Scientist: This site on the bacterial S23 ribosomal protein mixes positive charges, histidines and greasy side chains across helices and loops. How does an antibody cover the nonpolar parts while accommodating the polar ones?

The target sequence is: MPSNIAEGMTRPTIKDRIRFLHIARGSCAELRTQIYIGMEIDYIHREKGLQWVAETKEIAAMLSGLIHKQFDFGKC

The starting Fv is: VH: QVQLVQSGAEVKKPGASVKVSCKASGYNFADNWMHWVRQAPGQGLEWMGYIEPGGGLTKYNEKFKGKATMTSDTSASTAYMELSSLRSDDTAVYYCARLNLLNLALDYWGQGTTVTVSS VL: DIVMTQSPSTLSASVGDRVTITCKASQSVYDDLAWYQQKPGKAPKLLISDATSLESGVPSRFSGSGSGTEFTLTISSLQPDDFATYFCQQSDRLPFTFGQGTKLEIK

Predicted structure:
Amino acid sequence: MPSNIAEGMTRPTIKDRIRFLHIARGSCAELRTQIYIGMEIDYIHREKGLQWVAETKEIAAMLSGLIHKQFDFGKC
Amino acid sequence: QVQLVQSGAEVKKPGASVKVSCKASGYNFADNWMHWVRQAPGQGLEWMGYIEPGGGLTKYNEKFKGKATMTSDTSASTAYMELSSLRSDDTAVYYCARLNLLNLALDYWGQGTTVTVSS
Amino acid sequence: DIVMTQSPSTLSASVGDRVTITCKASQSVYDDLAWYQQKPGKAPKLLISDATSLESGVPSRFSGSGSGTEFTLTISSLQPDDFATYFCQQSDRLPFTFGQGTKLEIK
């Protein structure tokens, strides 16, 4: 996730930046699914797993906000 | 299968408002951005704006600020667009369309909702 | 706003013809260009994204080319199902803007 965010923010076009931020958002969702599976098979403690799920949702919301802001940069 | 099903045709008088719905299925509604496009009779296509359903973030084409309000209900997988203070030149077909964030193209479209404004 | 200008506005052609529709942008949109087909009473259908990428399920007789400010949609061998109105659309910046359309008529 962090490397995809940094790469997206340094790309030369708005579309490239949106694409990398969207991929980072997908990675965040994939991680969330892995945490749910880990809790279901008892590899991850339920309380800690639910905390990590909440963190992945917060990161996904931040990435959506960054994508939204990319559309402002096309006005020049 | 991705589907966008819009509400039915509307006939309104000038000054009224209308709310068009767009129900999505076959994909994760909250993670995908919904755009609205209008087509006046015999005319081309005009982009109106979008809503990001998960966070409710919106952007509007300046032409439609104050005219259109875009909302969504993630629990119903439905996007809405309300048009206020209708005038005869608001007569058009209104489409919802999903943006593919990988290529910024509108890959799936609703069937369109005809709004007719006449006295 | 980026103005997208299509030519021709109307094109008459016969089944089997090679047809070309041109789209010009008022400033560079890089490869952020899509082509749509619209039949009467129907929603537009995405044919091509990223100027040249054919969408799944779209016949291979359709192709796109160009970058920057000039783009073309080509139908290599026109079929009866292909007569419709075609739109280009830039997605480089908001507001997204469409060309005025090209109506493709058979005969």
């Amino acid at each position: 996730m962090p490397s995809n965010i940094a790469e997206g923010m340094t790309r030369p076009t708005i579309k490239d930046r949106i694409r990398f931020l969207h991929i980072a958002r997908g990675s965040c969702a994939e991680l969330r699914t892995q945490i749910y599976i880990g809790m279901e098979i008892d590899y991850i403690h339920r309380e800690k797993g639910l905390q990590w799920v909440a963190e992945t949702k917060e990161i996904a919301a931040m990435l959506s906000g960054l994508i939204h802001k990319q559309f402002d940069f096309g006005k020049c | 299968q991705v589907q966008l099903v819009q509400s039915g045709a509307e006939v309104k008088k000038p000054g009224a408002s209308v709310k068009v719905s767009c129900k999505a299925s076959g994909y994760n509604f909250a993670d995908n951005w919904m755009h609205w496009v209008r087509q006046a009779p015999g005319q081309g296509l005009e982009w109106m704006g979008y809503i990001e359903p998960g966070g409710g973030l919106t952007k509007y084409n300046e032409k439609f600020k104050g005219k259109a309000t875009m909302t969504s209900d993630t629990s119903a997988s439905t996007a809405y667009m309300e048009l206020s203070s209708l005038r005869s030149d608001d007569t058009a077909v209104y489409y919802c369309a999903r943006l593919n964030l990988l290529n910024l193209a509108l890959d799936y479209w609703g069937q369109g909702t005809t709004v007719t404004v006449s006295s | 706003d980026i103005v997208m200008t299509q030519s021709p506005s109307t094109l008459s052609a016969s089944v089997g013809d090679r047809v070309t529709i041109t789209c010009k942008a008022s400033q560079s949109v890089y490869d952020d260009l899509a082509w749509y087909q619209q039949k009467p009473g129907k929603a537009p259908k995405l044919l091509i994204s990223d100027a040249t990428s054919l969408e799944s399920g779209v016949p291979s007789r359709f192709s796109g080319s160009g970058s920057g400010t000039e783009f073309t949609l080509t139908i290599s061998s026109l079929q009866p199902d292909d007569f419709a109105t075609y739109f280009c659309q830039q997605s480089d910046r908001l507001p997204f803007t469409f060309g005025q359309g090209t109506k493709l008529e058979i005969k």

Colleague: All structures and binding changes here come from computational prediction, not measurement. H: and L: mark the antibody's heavy and light chains, target residues have no prefix, and numbering is sequential along each chain. Each variant is compared with its parent, the best design so far.

Initially, H:W33, H:Y50 and H:K59 gather around H68 and F71, the CDR-H3 leucines cover I18 and H22, and light-chain aspartates pair with K15.

Scientist: I'm curious whether L:L94->Y holds the target more firmly than the parent does.

Colleague: No, less firmly, by prediction. This CDR-L3 leucine rests against F71. Tyrosine may be too bulky there, but the variant cannot be placed reliably, so that is an inference.

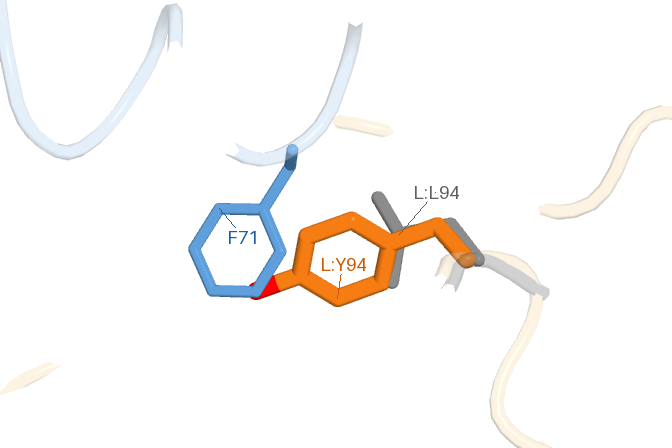
L:L94->Y is laid on the parent's pose near F71, with the old side chain gray, the new orange and target residues blue. These views use one predicted model apiece and draw its polar contacts as dashes; the text follows the consensus of the predictions, so the two can differ.

Scientist: Can I order H:W33->F without worrying about losing binding?

Colleague: Yes, predicted binding holds about steady. In CDR-H1, tryptophan touches I67, H68 and F71, while phenylalanine keeps I67 and H68. A smaller ring seems adequate in this setting, but without a gain the parent stays.

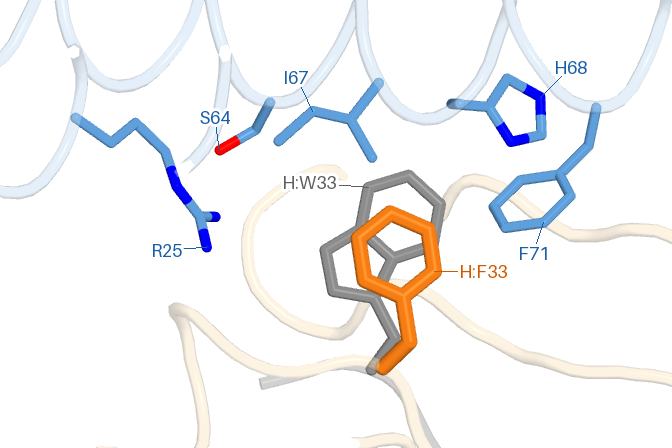
H:W33->F is shown with R25, S64, I67, H68 and F71.

Scientist: What is the net effect of H:L101->Y with H:N103->Y?

Colleague: A net loss in predicted binding. In CDR-H3, H:L101 lies against I18 and H22, while H:N103 only grazes K15. Two large rings may crowd the loop, though their positions are uncertain and neither can be blamed alone.

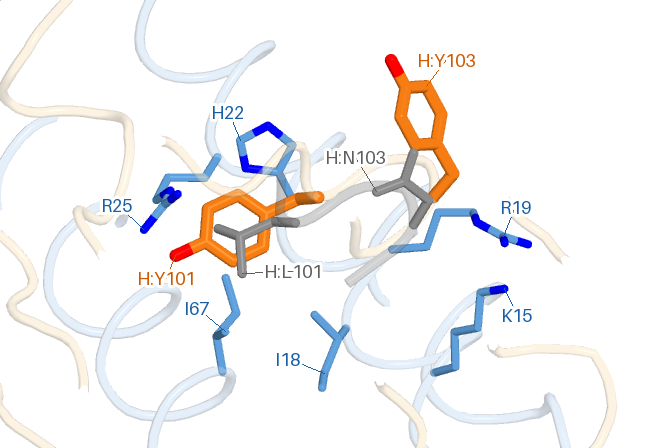
H:L101->Y and H:N103->Y appear with K15, I18 and H22.

Scientist: Is L:D32->K with L:L94->E an upgrade?

Colleague: No, a predicted downgrade. The CDR-L1 aspartate forms a salt bridge with K15, and the leucine meets F71. The new contacts are unresolved, but lysine could repel K15, and glutamate would put charge against a nonpolar ring.

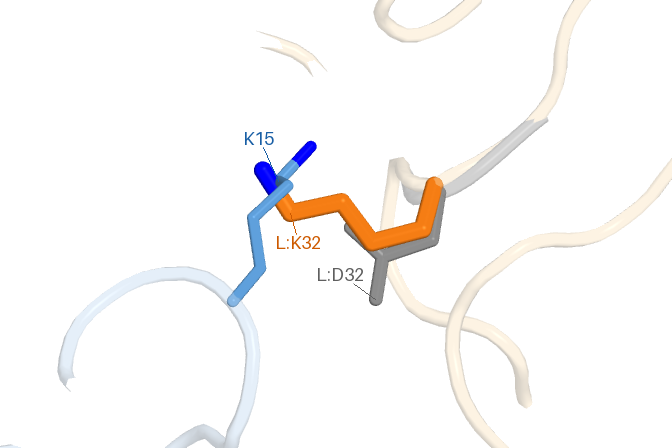
L:D32->K is overlaid on the parent's pose beside K15.

Scientist: Describe H:Y50->A with H:K59->L.

Colleague: Decline, the model says. Both CDR-H2 residues lean on H68 and F71; the tyrosine also hydrogen-bonds to H68, and the lysine pairs with D72. No dependable arrangement emerges, but neither replacement side chain can supply those polar interactions.

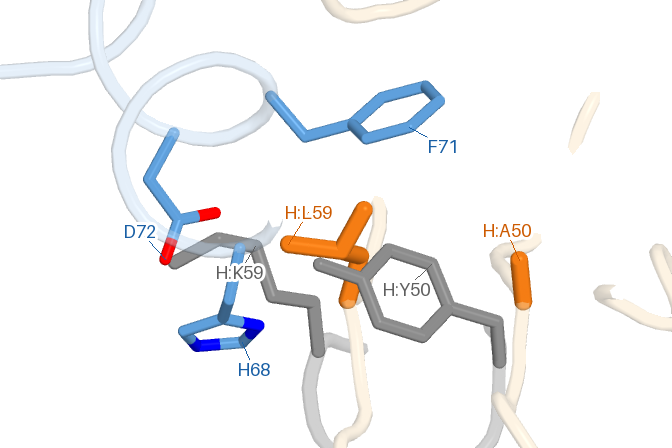
H:Y50->A and H:K59->L are drawn with H68, F71 and D72.

Scientist: Tell me plainly whether H:E52->F with H:L102->M helps or harms.

Colleague: It helps predicted binding, and this becomes the parent. In CDR-H2, glutamate hardly reaches S64, whereas phenylalanine settles against it. In CDR-H3, leucine touches only H22, while methionine spans R19, H22 and I23 and hydrogen-bonds to R19 through its backbone. Both may improve the fit, so I cannot divide the credit.

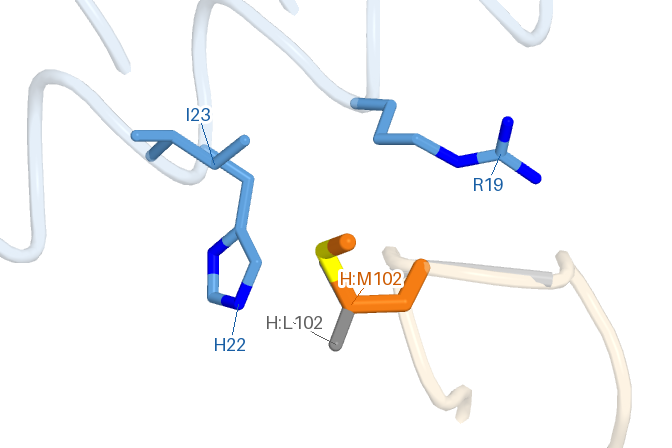
H:L102->M is shown with R19, H22 and I23.

Scientist: Does H:D31->T with H:M102->V leave the target more firmly bound?

Colleague: No, far less firmly in the prediction, with no trustworthy placement. H:D31 in CDR-H1 bonds to R25 through its backbone, which threonine could in principle still do. Short, branched valine probably lacks methionine's reach across R19 and I23, though either mutation may contribute.

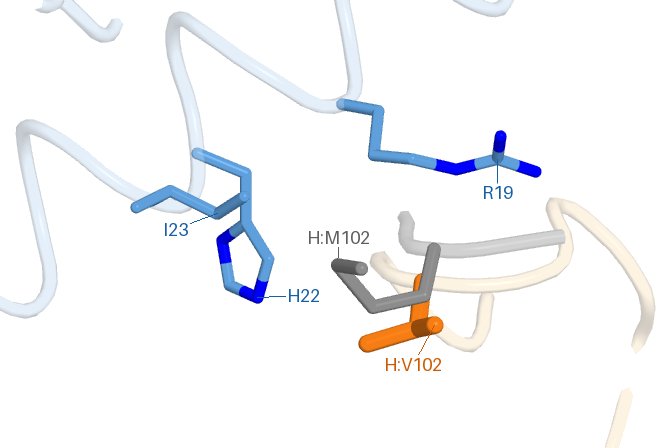
H:M102->V is overlaid on the parent's pose near R19, H22 and I23.

Scientist: Can I safely order H:D31->W with L:R93->H?

Colleague: No, binding is expected to drop sharply. L:R93 in CDR-L3 has no consistent target contact in this parent. Tryptophan might disturb the backbone bond to R25, and it removes a negative charge near that arginine, but the geometry is unsettled.

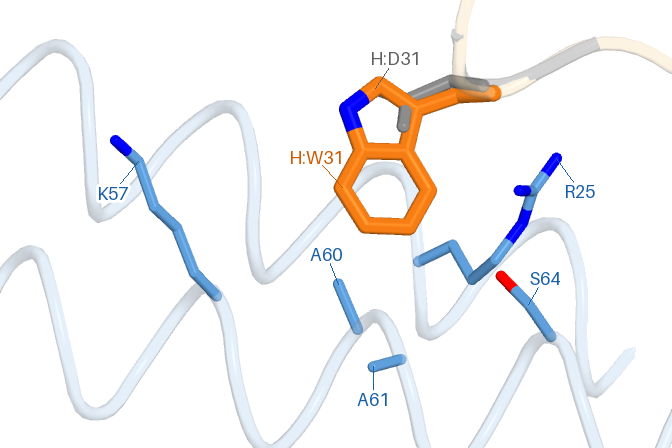
H:D31->W is laid on the parent's pose with R25, A61 and S64.

Scientist: What is the net effect of H:L57->N with H:N103->Y?

Colleague: A large computed loss. H:L57 in CDR-H2 offers H68 a nonpolar surface, which polar asparagine may replace poorly. H:N103 just brushes K15, yet tyrosine there again accompanies a loss. Without a reliable structure, both mutations remain suspects.

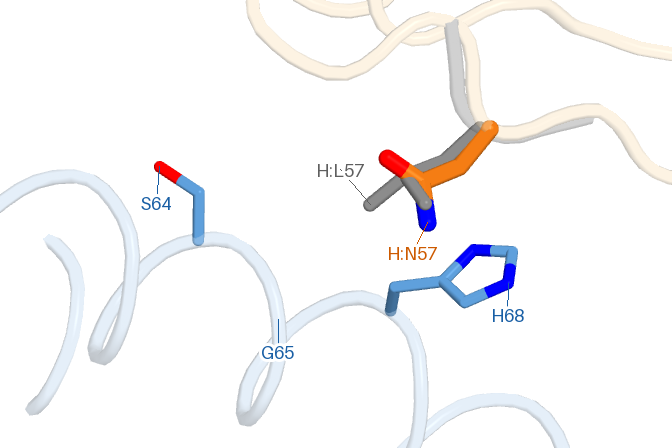
H:L57->N is overlaid on the parent's pose beside S64, G65 and H68.

Scientist: Is H:W33->L with H:L99->V an upgrade?

Colleague: No, a steep predicted downgrade. In this parent H:W33 lies against R25, S64 and I67, and H:L99 in CDR-H3 skims F71. Shrinking both could leave gaps, though the new contacts cannot be assigned.

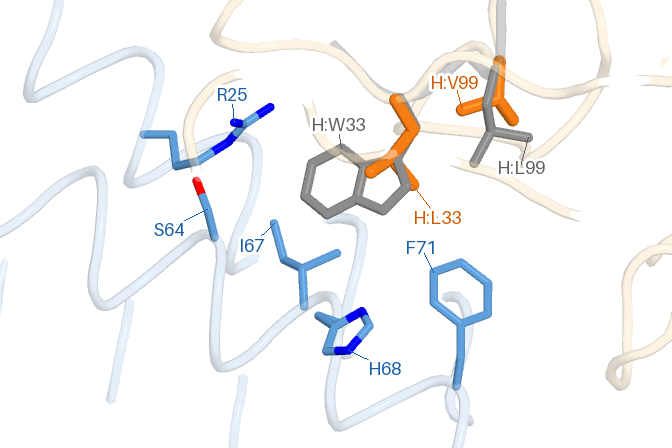
H:W33->L and H:L99->V are laid on the parent's pose with R25, S64, I67 and F71.

Scientist: Give me a verdict on H:M102->Q.

Colleague: Decline, and a large one as modelled. This isolates the methionine that covers R19, H22 and I23. Glutamine has similar length but ends in a polar amide. Its placement is uncertain, but I infer that nonpolar character matters here, beyond reach alone.

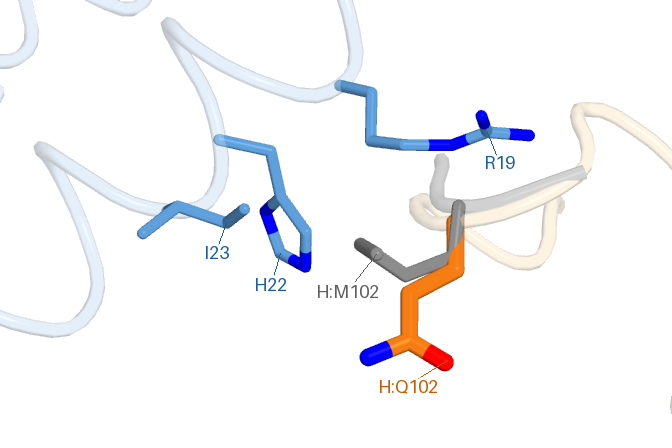
H:M102->Q is overlaid on the parent's pose with R19, H22 and I23.

Scientist: Plainly, does H:N103->Q with L:L94->I help or harm?

Colleague: It harms predicted binding. The asparagine grazes K15 and the leucine sits against F71. Both mutations are conservative, one adding length and the other moving a branch. With the variant's pose unresolved, the contacts don't explain the loss.

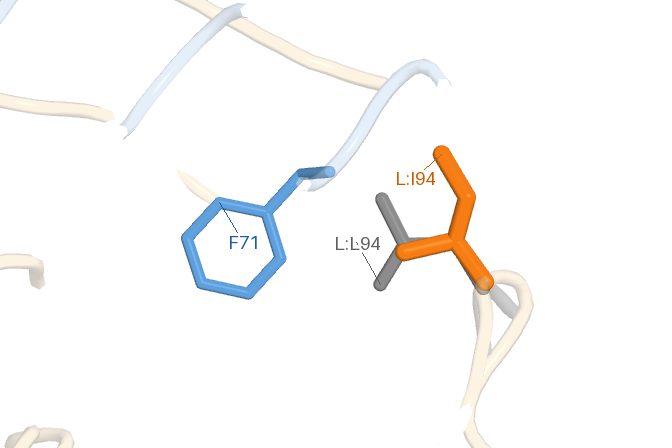
L:L94->I is shown beside F71.

Scientist: I wonder whether H:D31->K with L:L94->F grips the target more firmly.

Colleague: No, much less firmly, the model suggests. Lysine brings positive charge near R25, and phenylalanine may crowd F71 where leucine fits. Both explanations are tentative, since no clear binding arrangement emerges.

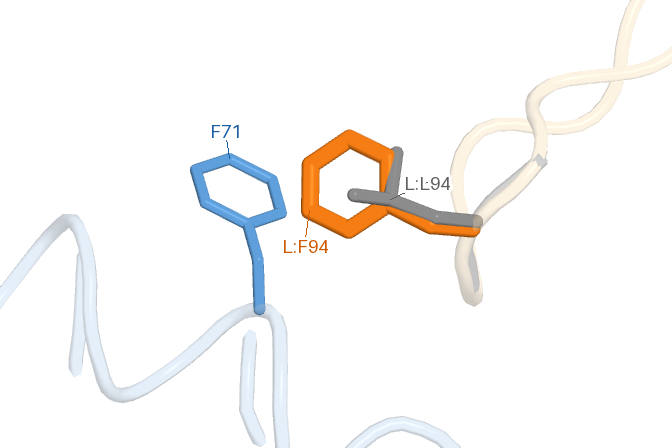
L:L94->F is laid on the parent's pose beside F71.

Scientist: Could I order H:F52->R with H:L57->R and keep binding?

Colleague: No, a large drop is predicted. The parent presents nonpolar side chains to S64 and H68. The arginines cannot be positioned with confidence, but burying their charges against this helix, near K69, would probably be costly.

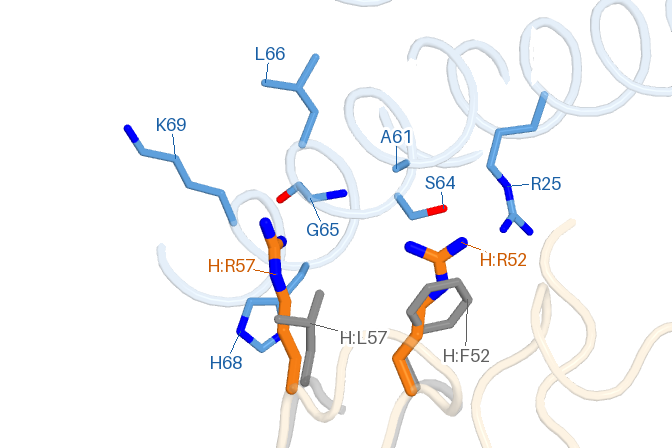
H:F52->R and H:L57->R are overlaid on the parent's pose with S64, H68 and K69.

Scientist: What is the net effect of H:W33->F on the current parent?

Colleague: A predicted net loss, although it is neutral in the starting design. Tryptophan now touches R25, S64 and I67, and phenylalanine, whose position is uncertain, may be too small to span them. A mutation's tolerance appears to depend on its neighbours.

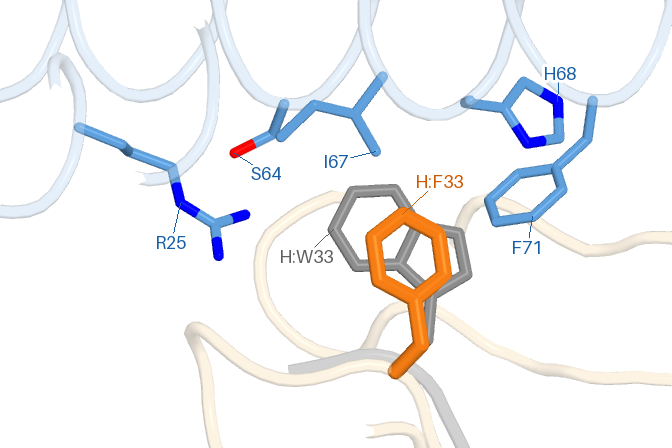
H:W33->F appears with R25, S64, I67, H68 and F71.

Scientist: Is H:G55->L an upgrade?

Colleague: Yes, a large predicted upgrade, and it is carried forward. This CDR-H2 glycine makes no lasting target contact, while leucine reaches A61. As the only mutation it earns the credit, probably because alanine's small side chain leaves room for a nonpolar partner to nestle against the helix.

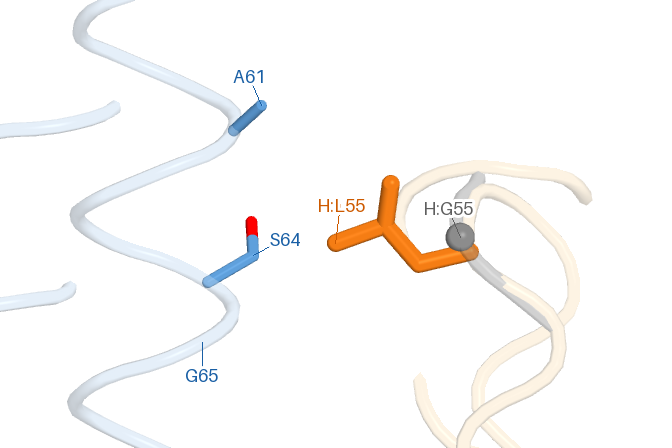
H:G55->L is shown with A61, S64 and G65.

Scientist: And a verdict on L:D32->S with L:R93->G?

Colleague: Improvement, as predicted, so both are kept. Serine gives up the salt bridge and only brushes K15. Arginine touches G74 in this parent, whereas glycine just grazes D72. These lighter contacts don't explain the gain. Glycine might let CDR-L3 settle differently, but neither mutation is isolated.

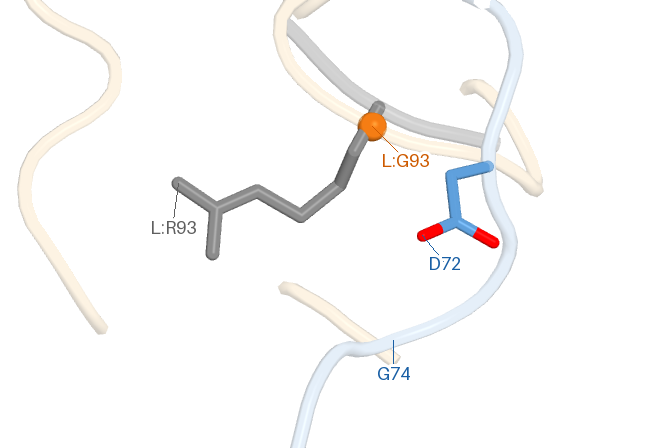
L:R93->G is drawn with D72 and G74.

Scientist: Which design ranks best overall?

Colleague: The one carrying H:E52->F, H:G55->L, H:L102->M, L:D32->S and L:R93->G. Its predicted binding is far better than the start's, and its interface is modelled with confidence.

Its sequence is: VH: QVQLVQSGAEVKKPGASVKVSCKASGYNFADNWMHWVRQAPGQGLEWMGYIFPGLGLTKYNEKFKGKATMTSDTSASTAYMELSSLRSDDTAVYYCARLNLMNLALDYWGQGTTVTVSS VL: DIVMTQSPSTLSASVGDRVTITCKASQSVYDSLAWYQQKPGKAPKLLISDATSLESGVPSRFSGSGSGTEFTLTISSLQPDDFATYFCQQSDGLPFTFGQGTKLEIK

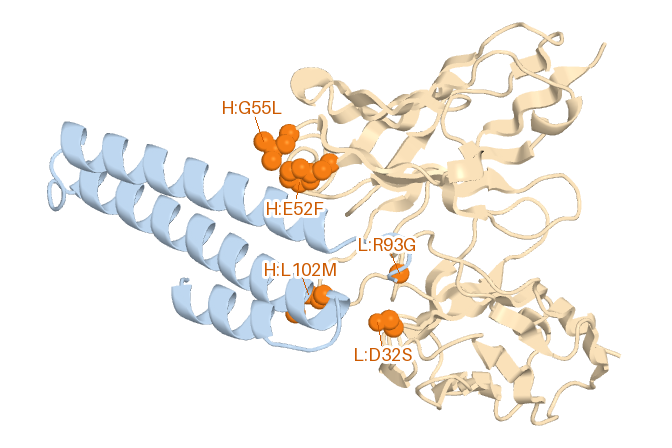
The final complex shows the target in pale blue and the binder in pale orange, with side chains that differ from the start as orange spheres.

Scientist: So what does this target want from a binder?

Colleague: The predictions favor nonpolar coverage of its helices: H:L55 on A61, H:F52 on S64, H:L57 on H68, H:L101 and H:L104 around I18, and flexible H:M102 across R19, H22 and I23. Around F71 they favor the rings of H:W33, H:Y50 and L:F96, together with L:L94.

Polar contacts complete the interface. H:Y50 and H:K59 hydrogen-bond to H68, the backbone of H:D31 meets R25, and acidic L:D31 and L:D50 pair with K15. Small residues are acceptable at L:32 and L:93, at least together.

Single mutations argue against glutamine at H:102, tyrosine at L:94 and, once H:F52 and H:M102 are present, a smaller ring at H:33. With less certainty, the paired mutations suggest avoiding extra bulky rings in CDR-H3, polar replacements on the nonpolar face of CDR-H2, and new positive charge near K15, R25 or K69.